Designing a minibinder against an ArsR-type helix-turn-helix protein

How do you cover an oily patch of protein when its borders are charged? That is the problem posed by our target, an HTH arsR-type domain-containing protein from Verrucomicrobiota. Its helices present leucine, isoleucine and valine beside lysine, glutamate and histidine, so a binder that pushes water off the first group must also accommodate the second. All the structures and binding changes here are computed by a model, and none is measured.

Here is the target: MIDFDQIDKTIHEKARLSIMTLLASRGEWSFQEMKAELGMSDGNLITHLRTLTAAEFVKEDRDESGNRPRTTYKLTAAGKKAFKNYIDLLESIVKSIKPDA

And here is the starting binder, 73 residues long: SEEEREIERLEEELEKAINEGDREAARDLLLKLFKIFRKSDRGFRRYPIIFLQFAEAAWELVDAYIEEQRRKQ

This is the structural model for those sequences.
């Protein structure tokens, strides 16, 4: 039943799991909101967001209409599906760690 | 709510179990939290910050377990 190769290596990284969890909780997050909530450096957050965007799990929306450019992030449909599948797989693995007593 | 307070208590116990390296306790607490989140509604939408803490703890336990299993191969 459980195949560890089914774990999405893009999501199975502590920082990226945290990012996807926030994005799943609400429709859009700004870069600064995510940074503040996760306690990440700019460079670390940027690197992980690029990885998630390249995997097509996250999309960036840049709004330059105000005094300061705003960049927000959201999960794509593929990202939402991948996140759900990942959480389901985590539960299955946790159940398998030890025989039920 | 009563459910929210129970989740917060379980999360505190989970953090302690992980910090102490008590994998069996951490596993049992995670399974309780999975049941609560599946029973009520999608936990990441209703309790997003609490769910984030839960997700990180699950990641740590699962990552250690996978590495252990791969070393046995």
């Amino acid at each position: 039943m459980i195949d560890f190769d089914q774990i999405d290596k893009t999501i199975h990284e502590k920082a990226r799991l945290s990012i996807m969890t926030l994005l799943a909780s609400r429709g859009e997050w700004s870069f600064q909101e995510m940074k503040a909530e996760l306690g990440m450096s700019d460079g670390n957050l940027i690197t992980h967001l690029r990885t998630l965007t390249a995997a097509e799990f996250v999309k960036e929306d840049r709004d330059e209409s105000g005094n300061r450019p705003r960049t927000t992030y959201k999960l794509t449909a593929a990202g939402k599906k991948a996140f759900k599948n990942y959480i389901d797989l985590l539960e299955s693995i946790v159940k398998s760690i030890k025989p039920d007593a | 709510s009563e459910e929210e307070r129970e989740i917060e208590r379980l999360e505190e116990e989970l953090e302690k179990a992980i910090n102490e390296g008590d994998r069996e306790a951490a596993r049992d607490l995670l399974l309780k939290l999975f049941k609560i989140f599946r029973k009520s509604d999608r936990g990441f939408r209703r309790y997003p910050i609490i769910f984030l803490q839960f997700a990180e703890a699950a990641w740590e336990l699962v990552d250690a377990y996978i590495e252990e299993q791969r070393r046995k191969q």

Two binder helices supply most of the interface. Helix 2 lays L31 and F34 along the target helix that runs through I87, E91 and V94. Helix 4 reaches from target T21 and L17, past H12, to F4 and I93. Each candidate is made from the best design so far, and substitutions always name binder residues.

Candidate 1. Once F34Y/L61M is made, the predicted interaction with the target is severely undermined. On helix 2, F34 lies against target I87, L90, E91 and V94; tyrosine keeps only I87 and E91. On helix 4, methionine meets target I97 just as leucine does. The added hydroxyl may fit poorly among nonpolar neighbours, though we cannot separate the two substitutions. We keep the starting design.

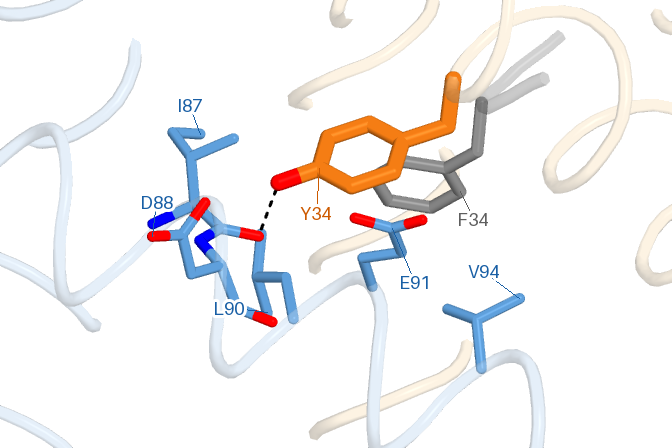
F34Y beside target I87, L90, E91 and V94, with the old side chain gray, the new one orange and target residues blue. Dashes in these pictures mark polar contacts in a single prediction; the text counts only contacts that most of the models share.

Candidate 2. In the L31P variant, the binder is predicted to bind far more loosely. L31, on helix 2, rests against target V94 and K95, whereas the proline variant cannot be placed reliably. Proline lacks the backbone NH that a helix needs for hydrogen bonding, so it probably distorts the helix as well as removing a hydrophobic contact.

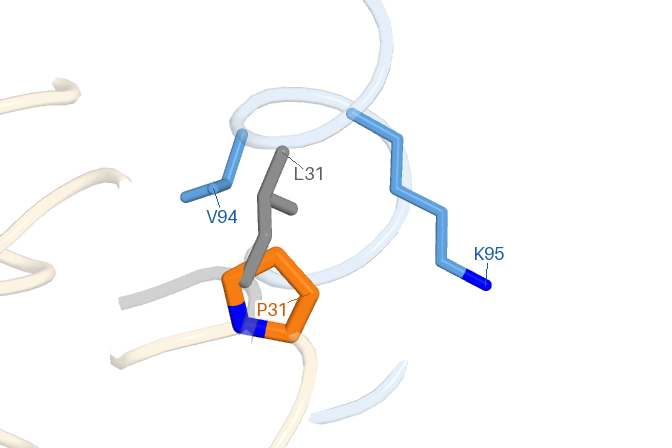
L31P next to target V94 and K95.

Candidate 3. Carrying L52Q, the binder is expected to attach with about equal firmness. This helix 4 leucine touches target S18 and T21, while glutamine leans toward target L38 instead. Apparently this partly polar spot accepts a flexible amide, with one contact standing in for the others. The starting design remains our reference.

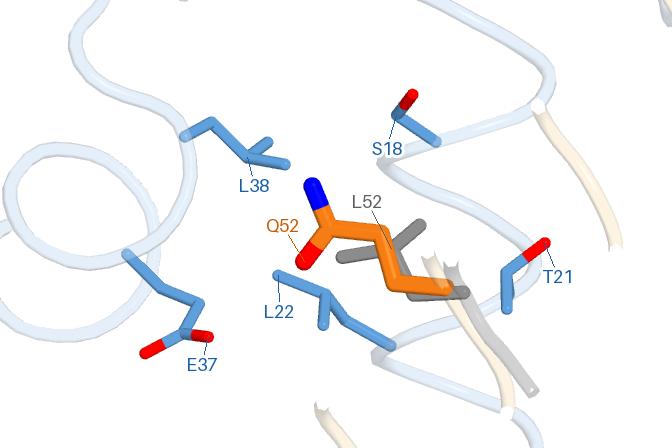
L52Q among target S18, T21, L22, E37 and L38.

Candidate 4. Once W59R/I66A is made, the modelled interaction is strengthened. Both positions lie on helix 4. Tryptophan spreads over target H12, E13, K14 and L17; arginine gives up E13 but adds a hydrogen bond to the H12 backbone. Alanine at 66 keeps target F4 and lets go of I7, and binder E60 loses its salt bridge to target K14. The new hydrogen bond may outweigh those losses, but either substitution could be responsible. This becomes the best design so far.

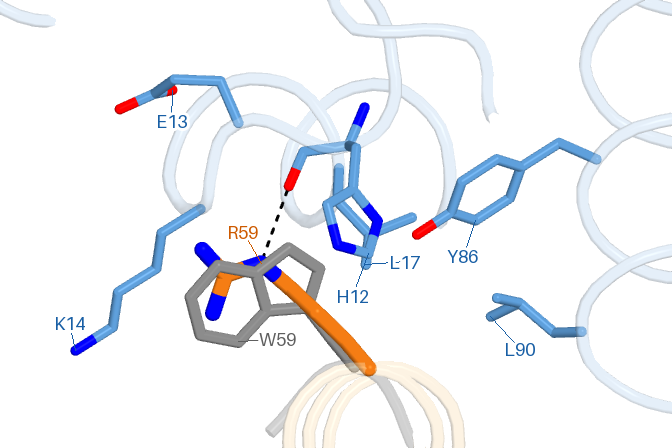
W59R against target H12, E13, K14 and L17.

Candidate 5. With R23H/F34H in place, the binder is predicted to hold the target much more loosely. On helix 2, R23 loses its salt bridge to target D100. Histidine at 34 hydrogen-bonds to target E91 but abandons I87, L90 and V94. A polar ring seems a poor exchange for that hydrophobic coverage, although the lost charge pair may contribute.

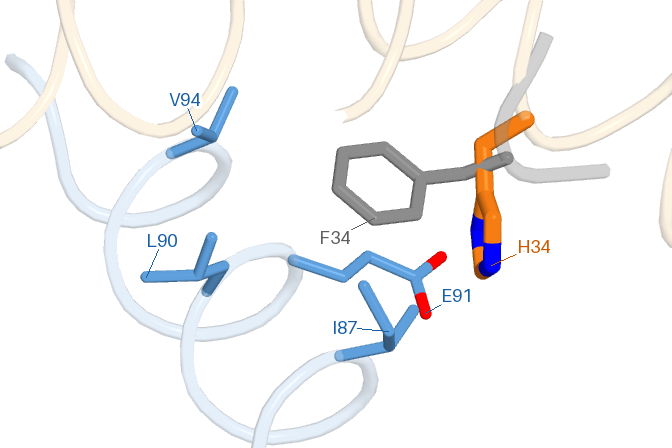
F34H facing target I87, L90, E91 and V94.

Candidate 6. Carrying R59S/L61V, the binder is expected to attach about as firmly as before. Serine loses the hydrogen bond to target H12 and only grazes that region, while valine withdraws from target V94 and scarcely reaches I97. The contacts do not explain why this costs so little, and they caution us against crediting arginine alone for candidate 4. Neither substitution is kept.

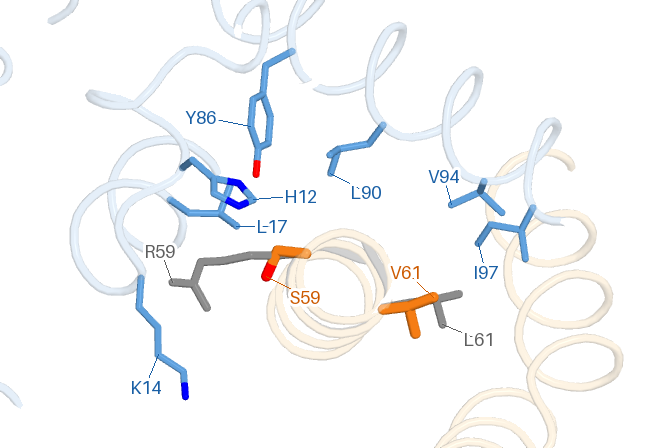
R59S/L61V with target H12, K14, L17, V94 and I97.

Candidate 7. Once D63Y/Y65F is made, the computed interaction is greatly weakened. On helix 4, tyrosine at 63 hydrogen-bonds to target H12, as aspartate does. Phenylalanine at 65 retains target F4 and I97 but loses I2 and I93. Contacts also shift farther away, with binder F34 leaving target V94 and binder A55 leaving target L17. Perhaps the pair changes how the whole binder sits.

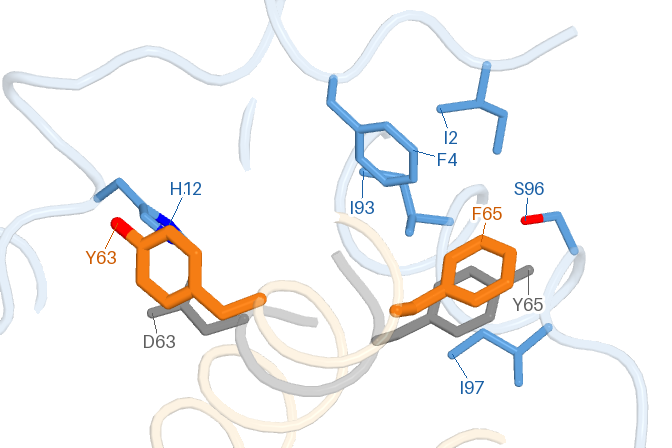
D63Y/Y65F near target I2, F4, H12, I93 and I97.

Candidate 8. In the E56V variant, the binder is predicted to bind more tightly. In the best design so far, this helix 4 glutamate has no lasting partner on the target; valine settles against target K14. Lysine has a long hydrocarbon stem, so a small nonpolar neighbour can suit it, and removing an unpaired charge may make water easier to shed. We carry E56V forward with W59R/I66A.

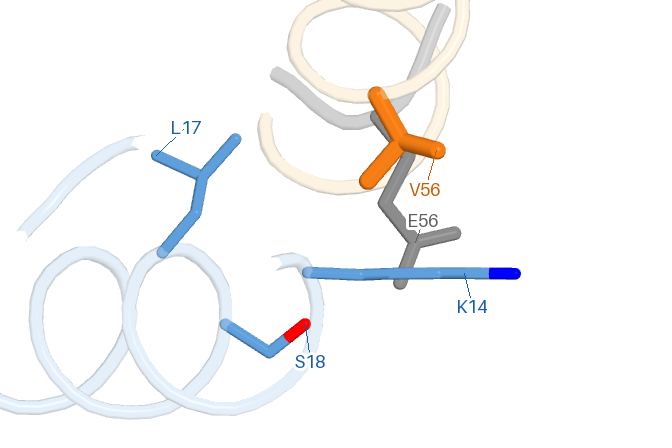
E56V beside target K14, L17 and S18.

Candidate 9. Carrying R23L/R59K, the binder attaches with much the same predicted firmness. Leucine gives up the salt bridge to target D100. Lysine covers target H12, E13, K14 and L17 without arginine's backbone hydrogen bond. Both polar links look dispensable here, which makes F34H the likelier cause of the loss in candidate 5. The best design so far is unchanged.

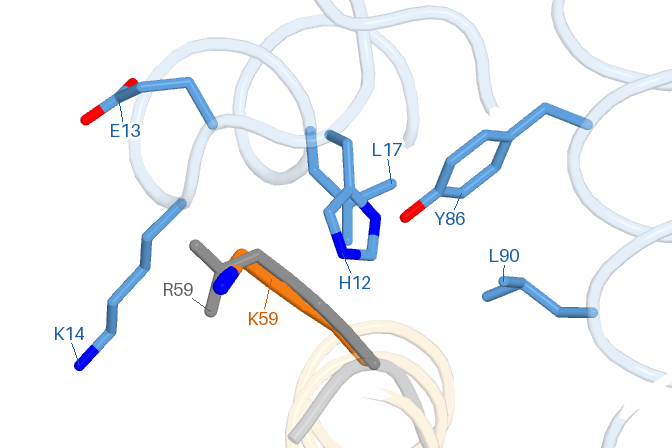
R59K alongside target H12, E13, K14 and L17.

Candidate 10. Once V62E is made, the predicted interaction is badly undermined. V62, on helix 4, nestles against target L90 and I93, and with glutamate there the model finds no dependable binding arrangement. The likely problem is a buried carboxylate: those hydrocarbon side chains offer nothing to replace the water it would lose.

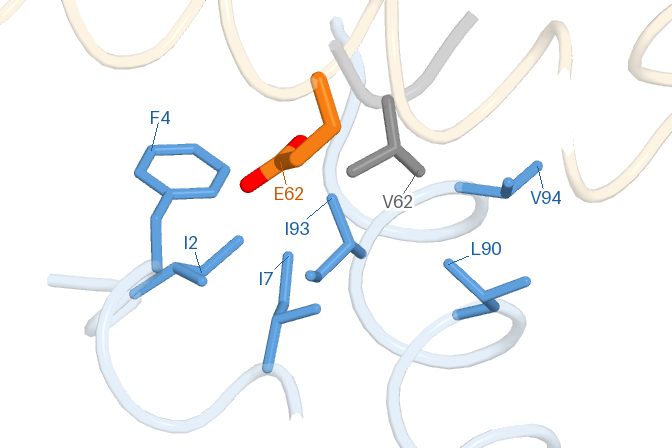
V62E laid onto the earlier design's pose, near target F4, I7, L90 and I93.

Candidate 11. With F34I/L52F, the binder is modelled as binding far more loosely. Isoleucine at 34 keeps target E91 but no longer reaches I87, and phenylalanine at 52 keeps target S18 but loses T21. A short branched chain may be unable to replace the ring at 34, or a ring may be too bulky at 52. This pair cannot tell us which.

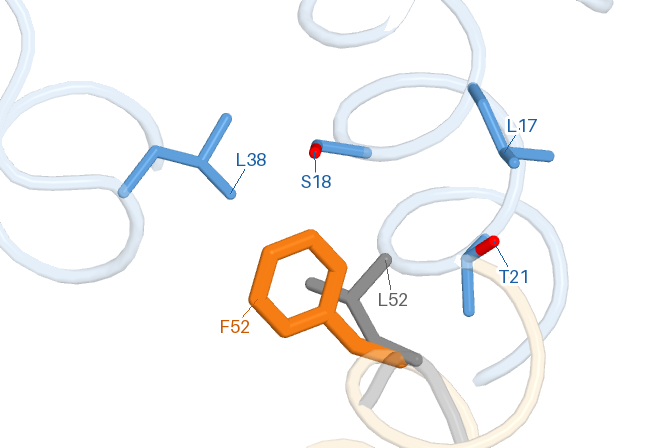
L52F among target L17, S18, T21 and L38.

Candidate 12. Carrying E24S/R45K, the binder is expected to attach with essentially equal firmness. On helix 2, shortening E24 to serine reduces its contact with target P99 to a light touch. On helix 3, arginine and lysine alike only skim target S25. These look like peripheral positions with little at stake, and we leave them as they are.

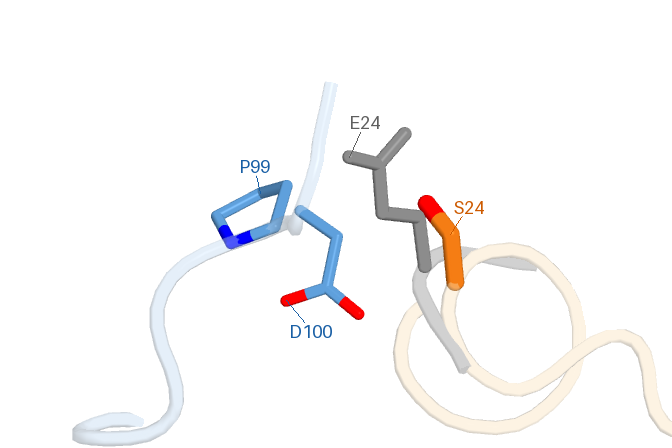
E24S near target P99 and D100.

Candidate 13. Once L31H/P48E is made, the modelled interaction is sharply weakened. Histidine at 31 keeps target K95 but loses V94, and nearby binder R27 loses its hydrogen bonds to the backbone of both. On helix 4, position 48 moves from target S25 to W29. A polar group at 31 plausibly loosens this stretch of helix 2, though the new glutamate may share the blame.

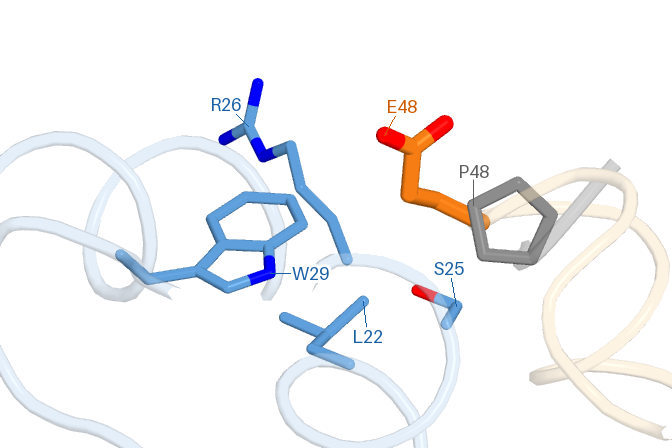
P48E with target L22, S25, R26 and W29.

Candidate 14. In the L31K/L61I variant, the binder is predicted to bind more loosely. Lysine merely brushes target V94, and isoleucine hardly reaches target I97. Binder R27 again loses its backbone hydrogen bonds. Every candidate so far that replaces L31 fares worse, which suggests that leucine's shape and nonpolar surface suit target V94, although only proline is tested alone.

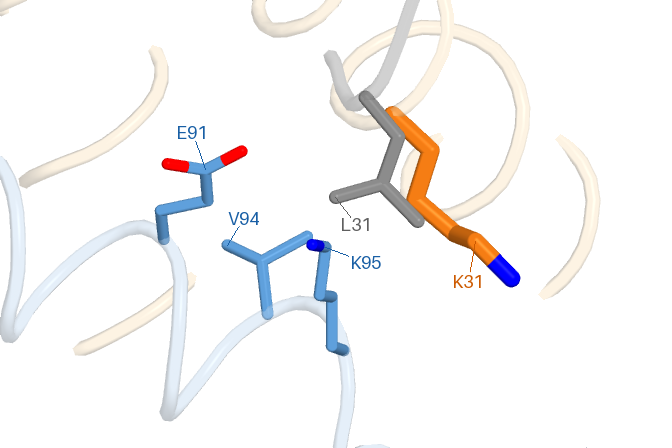
L31K opposite target E91, V94 and K95.

Candidate 15. Carrying R38K/F44R, the binder is expected to attach far more firmly. On helix 2, lysine preserves the salt bridges to target D88 and E91 and adds contact with I87. On helix 3, F44 lies against target A24 and S25, which arginine only grazes. Meanwhile binder F51 trades target I87 for A24, binder F34 regains target V94, and binder P48 meets target W29. The gain may come from this wider resettling, and we cannot assign it to either substitution. Both join the best design so far.

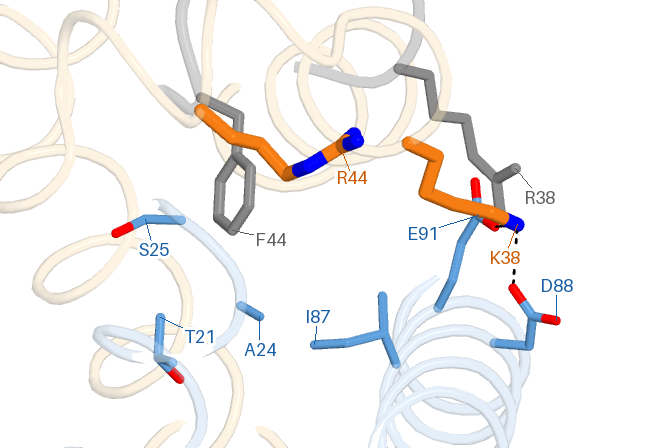
R38K/F44R with target A24, S25, I87, D88 and E91.

Candidate 16. Once R27A/L52V is made, the predicted interaction stays about as strong as in the best design so far. Alanine on helix 2 removes the hydrogen bonds to the backbone of target V94, K95 and I97. Valine at 52 keeps target S18 and T21 and adds L22 and L38. Better nonpolar contact may offset the lost bonds, or both effects may be small. We keep neither.

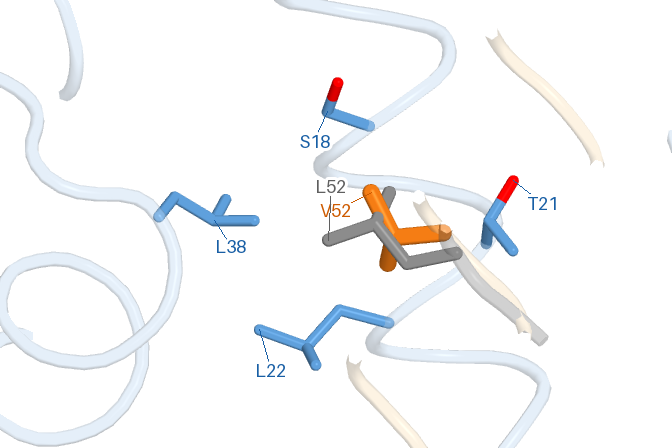
L52V among target S18, T21, L22 and L38.

Candidate 17. With D41E, the binder is predicted to bind much as before. Neither acid at this helix 3 position makes a persistent contact with the target. Adding a methylene while keeping the charge presumably changes little that the target can sense, and aspartate stays.

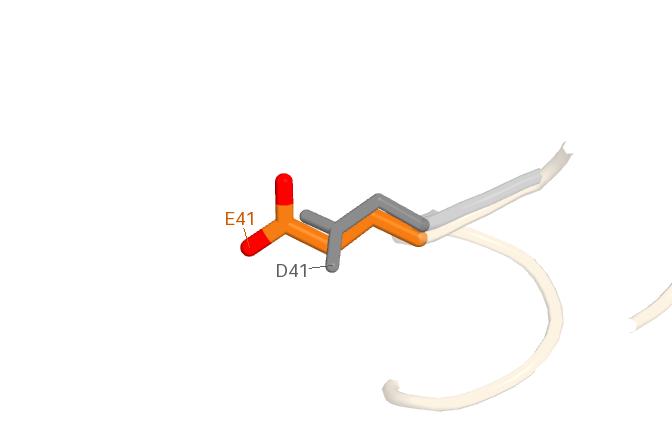
D41E, with no target residue close enough to be drawn.

Candidate 18. Carrying E11L, the binder is expected to attach far less firmly. Position 11 is on helix 1, and neither side chain engages the target. Elsewhere, binder K38, F51 and L61 lose target I87, A24 and V94 respectively, while other contacts appear. Direct contacts do not explain this result; an effect on how the binder's own helices fit together is one possibility.

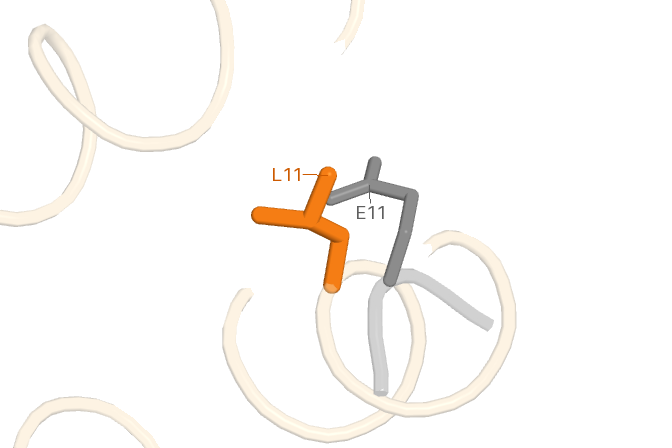
E11L, with no target residue near enough to appear.

Candidate 19. Once R23L/R27A is made, the computed interaction is strongly undermined. Position 23 only skims target I97 before and after. Alanine at 27 still touches I97 but loses the hydrogen bonds to the target backbone, and binder K38 slips off target I87. Each substitution is tolerated with a different partner, in candidates 9 and 16. Perhaps the two arginines cover for one another, or perhaps L52V hides the cost of R27A.

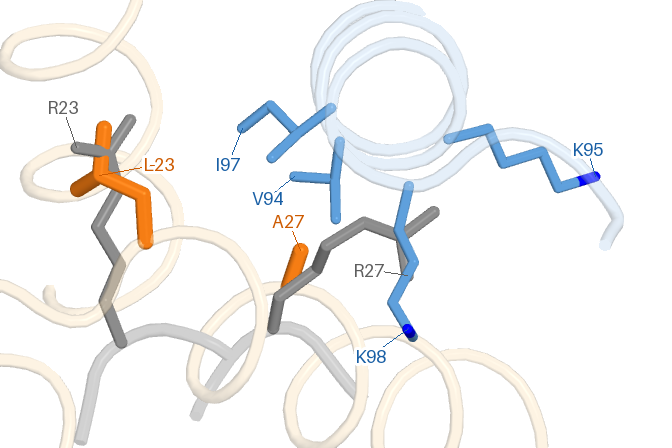
R23L/R27A near target V94, K95, I97 and K98.

The best design overall is candidate 15, which carries R38K/F44R/E56V/W59R/I66A. It is predicted to bind far better than the starting design, and its interface is modelled with confidence.

Here is its sequence: SEEEREIERLEEELEKAINEGDREAARDLLLKLFKIFKKSDRGRRRYPIIFLQFAVAARELVDAYAEEQRRKQ

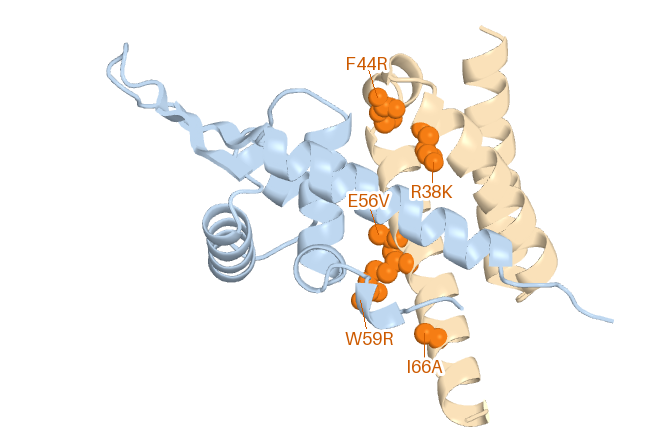
The whole final complex, with the target pale blue, the binder pale orange and side chains that differ from the start as orange spheres.

So what does this target want from a binder? The predictions favor a nonpolar centre: leucine at 31 against target V94, phenylalanine at 34 across target I87, L90 and V94, and valine at 62 against target L90 and I93. Binder F51 extends that surface toward target F83, and binder Y65 toward target F4 and I97.

Around the centre, they favor polar groups with partners. Binder K38 pairs with target D88 and E91, binder R27 reaches the target backbone at V94, K95 and I97, and binder R59 and D63 meet target H12. Valine is preferred to an unpaired glutamate at 56, although its contact with target K14 does not persist in the final model. The benefits of R38K/F44R and W59R/I66A are established only as pairs, and positions 52 and 59 appear to allow some variety.

The predictions argue against proline or polar side chains at 31, a negative charge at 62, and tyrosine, histidine or isoleucine at 34, bearing in mind that many of these are tested alongside a second substitution. They also disfavor D63Y/Y65F, the removal of both R23 and R27, and leucine at 11, even though that position lies away from the target.